# Nanobody variants against HypC

The nanobody covers a patch of strands and loops on the hydrogenase assembly protein HypC, where hydrophobic side chains lie among polar and charged ones. All structures and binding outcomes here are computed predictions, not measurements.

Target sequence: MCLGIPVKVVEIKGKQGIGDIGGVRREVDLRFLEDVKVGDYVILHAGFAIQKLNEEEAKETLSFLEKMNM

Starting nanobody: QVQLQESGGGLVQAGGSLRLSCAASGYLASIEIVAWYRQAPGKEREFVAAIIDIGLTSYADSVKGRFTISRDNAKNTVYLQMNSLKPEDTAVYYCAALTYEDGELIDYWGQGTQVTVSS

The patch includes HypC's loop residue F32 and strand residues H45, F48 and I50. Target residues are labelled HypC throughout, and all others belong to the nanobody. Numbering is sequential along each chain and follows no antibody scheme. Each variant is compared with the parent sequence, the best design so far.

## Variant 1

Q: In CDR2, I52 touches HypC H45 and I50, while S58 hydrogen-bonds to the backbone of HypC F32 and I50. Is the predicted effect on affinity of I to L at position 52 and S to Y at position 58 positive, negative, or null?

A: Null. L52 loses HypC H45, and Y58 rests against HypC F32 and I50. Hydrogen bonds gained by Y37 and Y100 may offset lost contacts with HypC Q51.

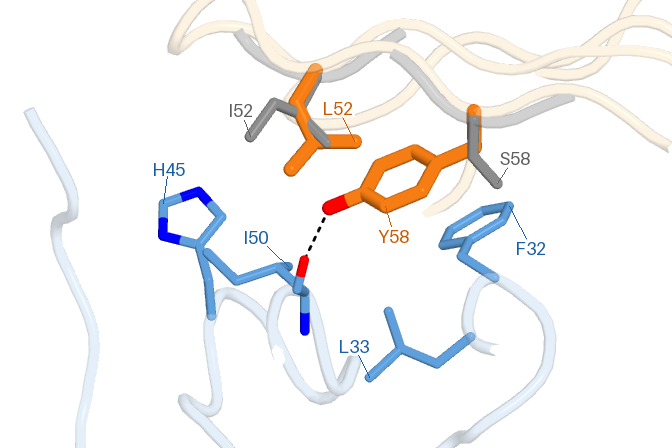
S to Y at position 58 and I to L at position 52 (old side chains gray, overlaid on the new pose; new ones orange), near HypC F32, H45 and I50 (blue). Here and below, any dashes link polar atoms that lie close in one sampled model; a bond that most other predictions lack is treated as absent in the text.

## Variant 2

Q: I54 has no steady contact, L56 meets HypC I43, I50 and Q51, S58 bonds to the target backbone, and L98 touches HypC F48. How would binding shift with I to T at position 54, L to I at 56, S to N at 58 and L to F at 98?

A: It would probably not shift. I56 keeps only HypC Q51, while F98 adds HypC F32, perhaps an even trade.

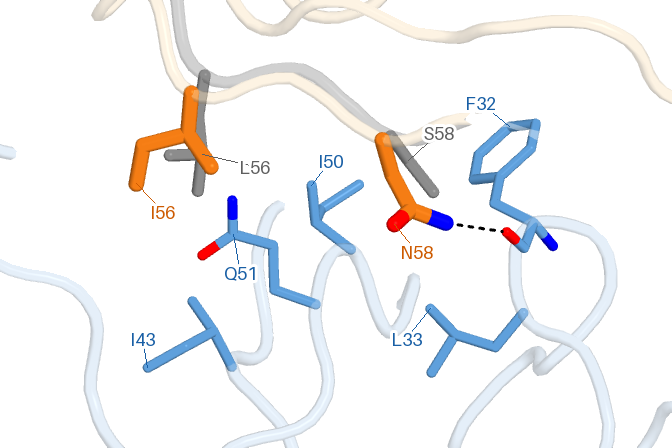
S to N at position 58 and L to I at position 56, near HypC F32, I50 and Q51.

## Variant 3

Q: I33 in CDR1 touches HypC F32 and F48, and L98 in CDR3 touches the latter. Does predicted binding rise after I to V at position 33 and L to Y at position 98?

A: Yes, it rises, and this becomes the parent sequence. V33 keeps its aromatic partners, Y98 hydrogen-bonds to HypC R31, and E32 bonds to HypC H45. These polar gains may outweigh contacts lost in CDR2.

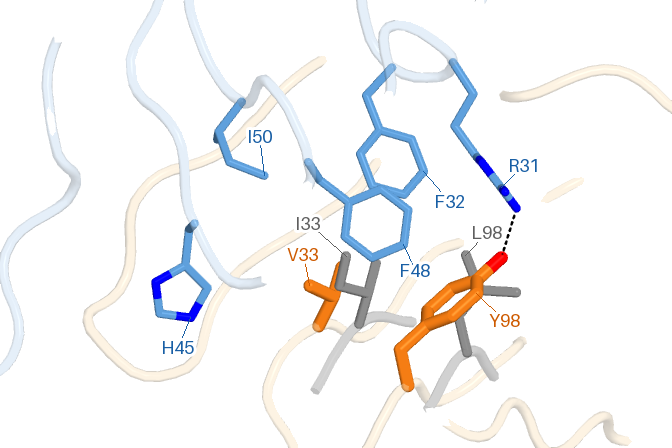
I to V at position 33 and L to Y at position 98, near HypC R31, F32 and F48.

## Variant 4

Q: E32 and I52 contact HypC H45, V33 meets HypC F32 and F48, and Y98 bonds to HypC R31. What is the predicted effect on affinity of E to P at position 32, V to A at 33, I to T at 52 and Y to L at 98?

A: Null. Positions 32 and 98 lose their hydrogen bonds, but S58 regains its bond to the HypC F32 backbone, possibly compensating.

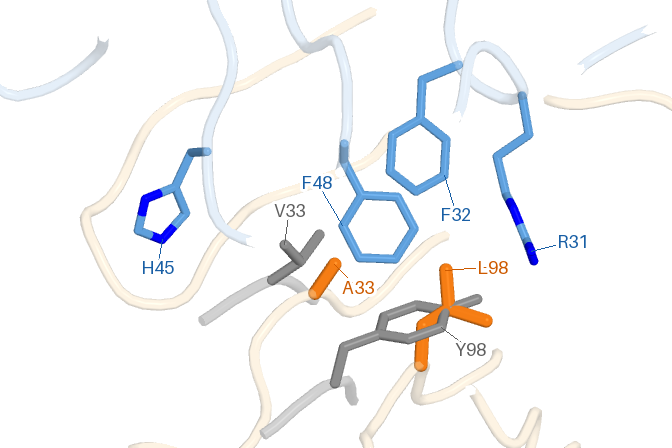
Y to L at position 98 and V to A at position 33, near HypC R31, F32 and F48.

## Variant 5

Q: I52 lies against HypC H45 and I50, and I54 against HypC C2. How would binding shift with I to T at position 52 and I to N at position 54?

A: It would probably strengthen, and both edits carry forward. T52 keeps the same partners, N54 grazes HypC H45, and S58 bonds to the HypC F32 backbone again. The smaller threonine may let CDR2 settle closer, though neither edit is tested alone.

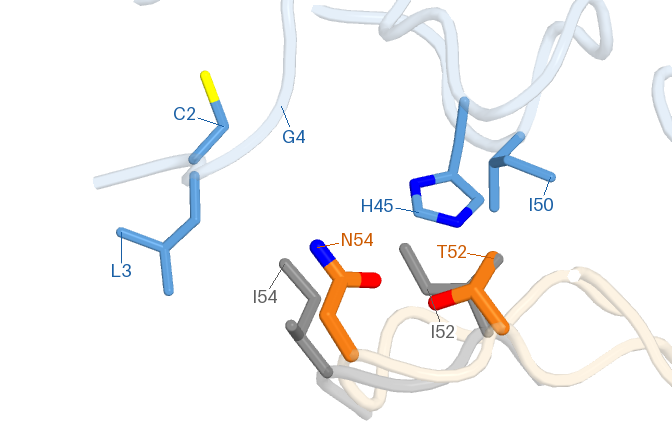
I to T at position 52 and I to N at position 54, near HypC C2, H45 and I50.

## Variant 6

Q: V33 touches HypC F32 and F48, and S58 bonds to the target backbone. Does predicted binding rise after V to I at position 33 and S to V at position 58?

A: No, it stays flat. Valine lacks serine's hydrogen-bonding hydroxyl, but new packing of V58 against HypC F32 and I33 against HypC H45 may make up for it.

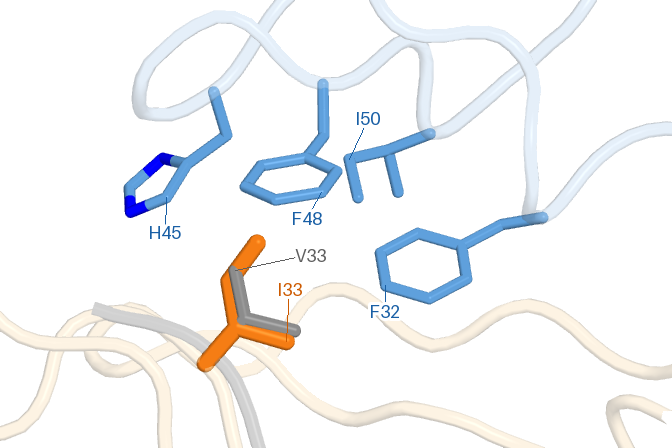
V to I at position 33, near HypC F32, H45 and F48.

## Variant 7

Q: E32 touches HypC A46, N54 grazes HypC H45, Y98 bonds to HypC R31, and T99 has no stable partner. What is the predicted effect on affinity of E to P at position 32, N to I at 54, Y to L at 98 and T to Y at 99?

A: Positive, making this the parent sequence. I54 meets HypC L3 and H45, and Y99 brushes HypC F48. The unedited Y100 now hydrogen-bonds to HypC D29 and leans on HypC F48, suggesting that the edits together seat CDR3 better.

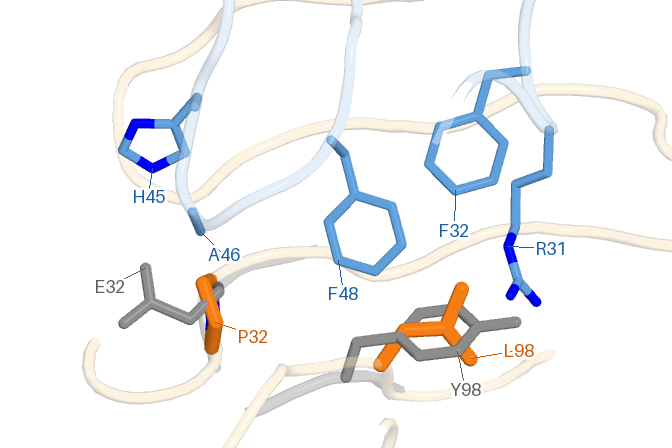
Y to L at position 98 and E to P at position 32, near HypC R31, A46 and F48.

## Variant 8

Q: I54 touches HypC L3 and H45, and S58 bonds to the target backbone. How would binding shift with I to W at position 54 and S to I at position 58?

A: It would likely weaken. W54 adds HypC I50, but positions 57 and 58 lose their hydrogen bonds, and V33 and L105 leave HypC F48. The added bulk may displace the nanobody.

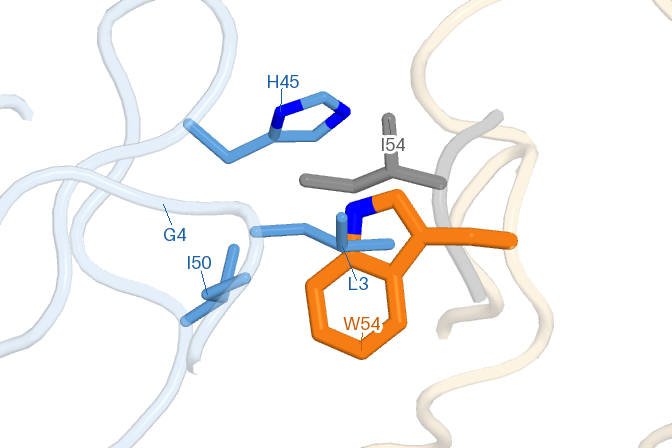
I to W at position 54, near HypC L3, H45 and I50.

## Variant 9

Q: P32 touches HypC A46, I54 meets HypC L3 and H45, L98 meets HypC F32 and F48, and Y100 bonds to HypC D29. Does predicted binding rise after P to L at position 32, I to L at 54, L to F at 98 and Y to F at 100?

A: No, it falls sharply. F100 loses HypC D29 and F48, and only skims HypC A46. The missing hydroxyl is a plausible cause, though the other edits may contribute.

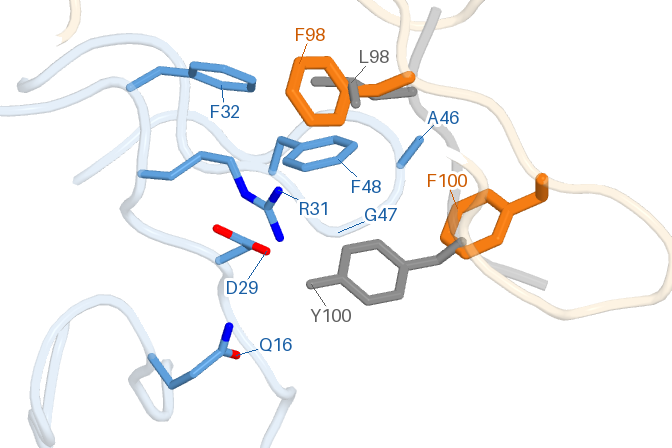
L to F at position 98 and Y to F at position 100, near HypC D29, F32 and F48.

## Variant 10

Q: I54 touches HypC L3 and H45, L56 brushes HypC G4, I43, I50 and Q51, S58 bonds to the target backbone, and G103 has no steady contact. What is the predicted effect on affinity of I to T at position 54, L to I at 56, S to N at 58 and G to D at 103?

A: Negative. N58 keeps the backbone bonds, but D103 sits near HypC E27. Repulsion between these acids is a reasonable inference, since the other edits are tolerated in variant 2, albeit in another background.

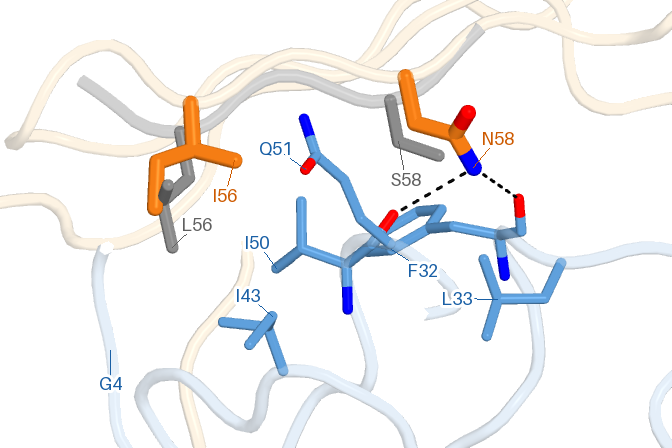
L to I at position 56 and S to N at position 58, near HypC F32, I50 and Q51.

## Variant 11

Q: L56 and S58 contact HypC I50, Y100 bonds to HypC D29, and L105 rests on HypC F48. How would binding shift with L to Q at position 56, S to F at 58, Y to T at 100 and L to E at 105?

A: It would likely weaken greatly. The modelled placement is too uncertain for contacts to explain the result, though removing nonpolar cover from HypC F48 could be costly.

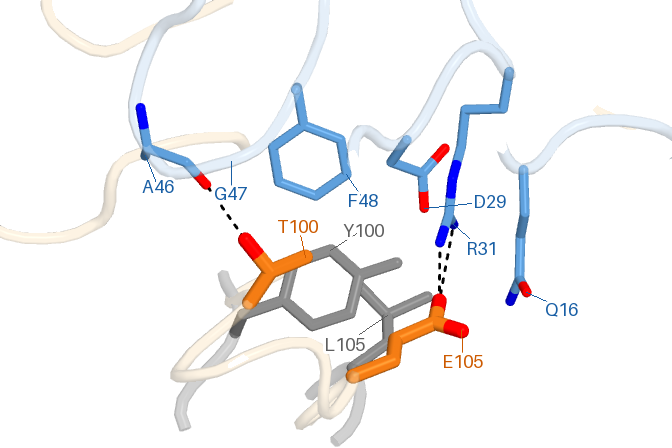
Y to T at position 100 and L to E at position 105, near HypC D29 and F48.

## Variant 12

Q: L56 lightly contacts HypC G4, I43, I50 and Q51, and Y100 meets HypC D29 and F48. Does predicted binding rise after L to W at position 56 and Y to H at position 100?

A: No, it falls steeply. W56 lies against HypC I43, I50 and Q51, and H100 still bonds to HypC D29 and touches HypC F48. The contacts do not explain the drop.

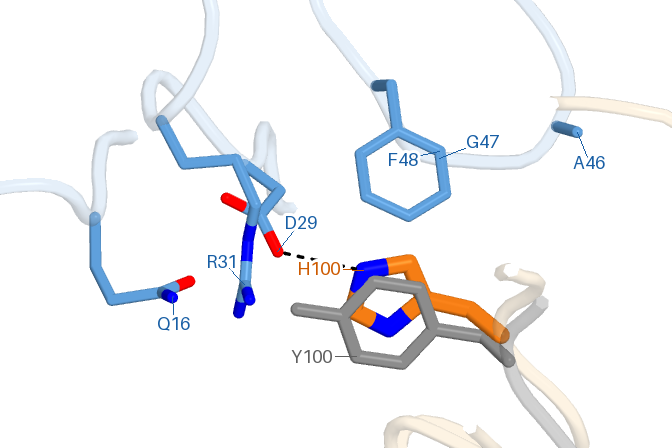
Y to H at position 100, near HypC D29, G47 and F48.

## Variant 13

Q: I31 has no stable partner, I54 touches HypC L3 and H45, and S58 and L98 both contact HypC F32. What is the predicted effect on affinity of I to F at position 31, I to T at 54, S to R at 58 and L to F at 98?

A: Strongly negative. R58 loses the bond to the HypC I50 backbone, and T57 loses its bond to HypC Q51. The long arginine may fit poorly, though its effect is not isolated.

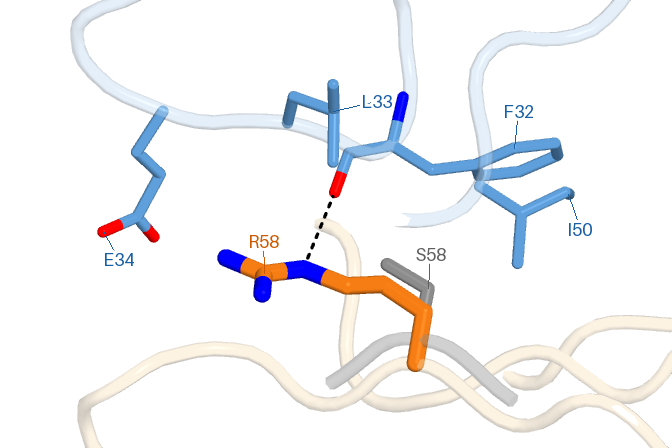
S to R at position 58, near HypC F32, L33 and I50.

## Variant 14

Q: A50 and S58 contact HypC F32, while L56 and T57 contact HypC Q51. How would binding shift with A to Y at position 50, L to V at 56, T to Y at 57 and S to W at 58?

A: It would likely weaken greatly. Y50 bonds to the HypC I50 backbone, but positions 57 and 58 lose their hydrogen bonds and A35 leaves HypC F32. The large rings probably crowd this region.

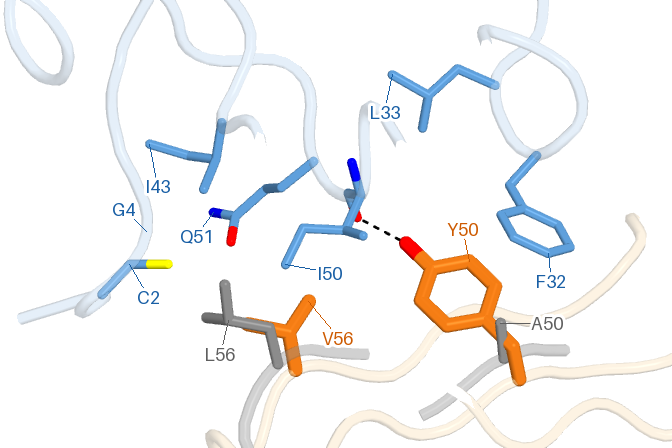
L to V at position 56 and A to Y at position 50, near HypC F32, I50 and Q51.

## Variant 15

Q: T52 touches HypC H45 and I50, and S58 bonds to the target backbone. Does predicted binding rise after T to S at position 52 and S to K at position 58?

A: No, it falls. S52 only grazes HypC H45, and K58 meets HypC L33 and I50 without hydrogen bonds. Both the lost methyl group and the lost bonds may matter.

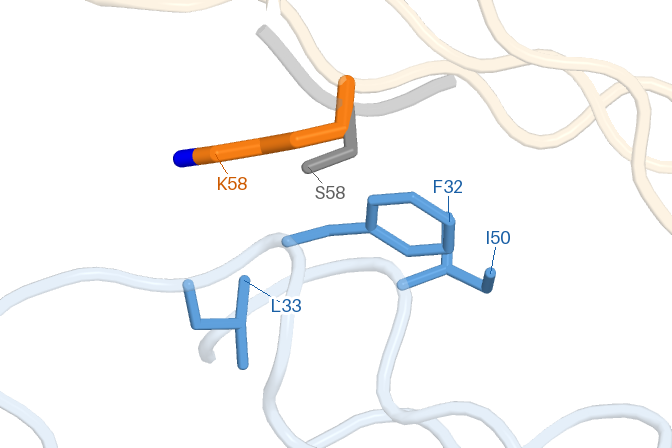
S to K at position 58, near HypC F32, L33 and I50.

## Variant 16

Q: A35 touches HypC F32, I54 meets HypC L3 and H45, T57 bonds to HypC Q51, and Y100 bonds to HypC D29. What is the predicted effect on affinity of A to W at position 35, I to Q at 54, T to Q at 57 and Y to F at 100?

A: Strongly negative. No reliable arrangement of the complex emerges, so crowding by W35 and loss of the tyrosine hydroxyl are only possible explanations.

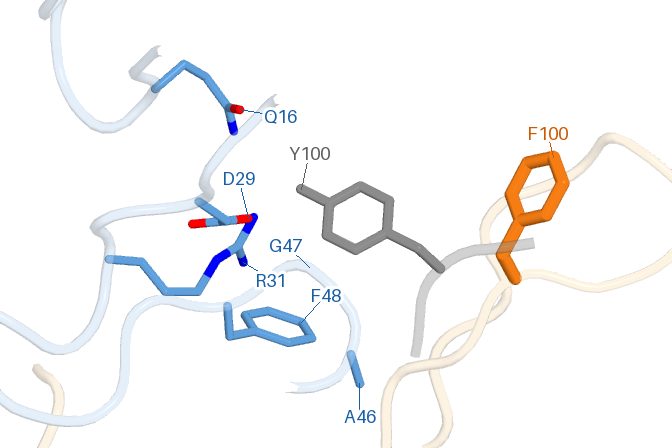
Y to F at position 100, overlaid on the parent's pose, near HypC D29 and F48.

## Variant 17

Q: I54 touches HypC L3 and H45, and Y99 brushes HypC F48. How would binding shift with I to V at position 54 and Y to L at position 99?

A: It would probably not shift. V54 keeps only HypC H45, and L99 still skims HypC F48. Neither the HypC L3 contact nor a ring at position 99 appears essential.

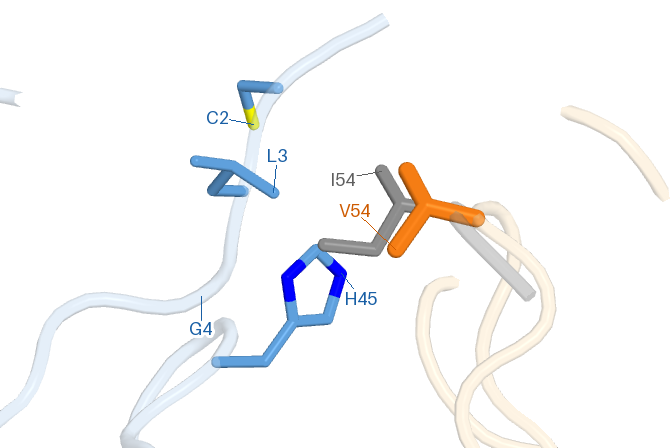
I to V at position 54, near HypC L3 and H45.

## What HypC wants from a binder

Variant 7 is the best design, with far better predicted binding than the start. It differs from the start by carrying P32, V33, T52 and Y99.

Final sequence: QVQLQESGGGLVQAGGSLRLSCAASGYLASIPVVAWYRQAPGKEREFVAAITDIGLTSYADSVKGRFTISRDNAKNTVYLQMNSLKPEDTAVYYCAALYYEDGELIDYWGQGTQVTVSS

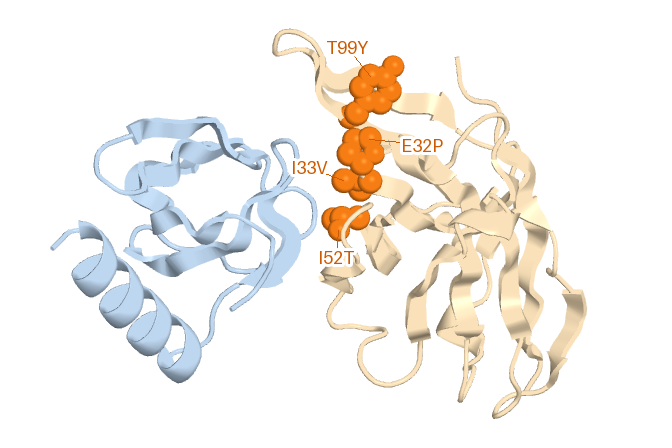
The final complex, with HypC pale blue, the nanobody pale orange and side chains that differ from the start as orange spheres.

The predictions favor nonpolar cover for HypC F32 and F48, supplied by the small V33, A35 and A50 and the larger F47, L98 and L105. They also favor tyrosine at position 100, which reaches both HypC D29 and F48. Every variant replacing it fares far worse, although each carries other edits.

In CDR2, the favored residues are compact: T52 against HypC H45 and I50, D53 bonding to HypC H45, the T57 backbone bonding to HypC Q51, and S58 bonding to the target backbone. Position 58 tolerates tyrosine, asparagine and valine in earlier parents, but no variant replacing its serine improves.

Because edits come in groups, the warnings are tentative. The predictions disfavor large rings at positions 35, 50, 54 and 56, long basic side chains at 58, and acidic ones at 103 and 105.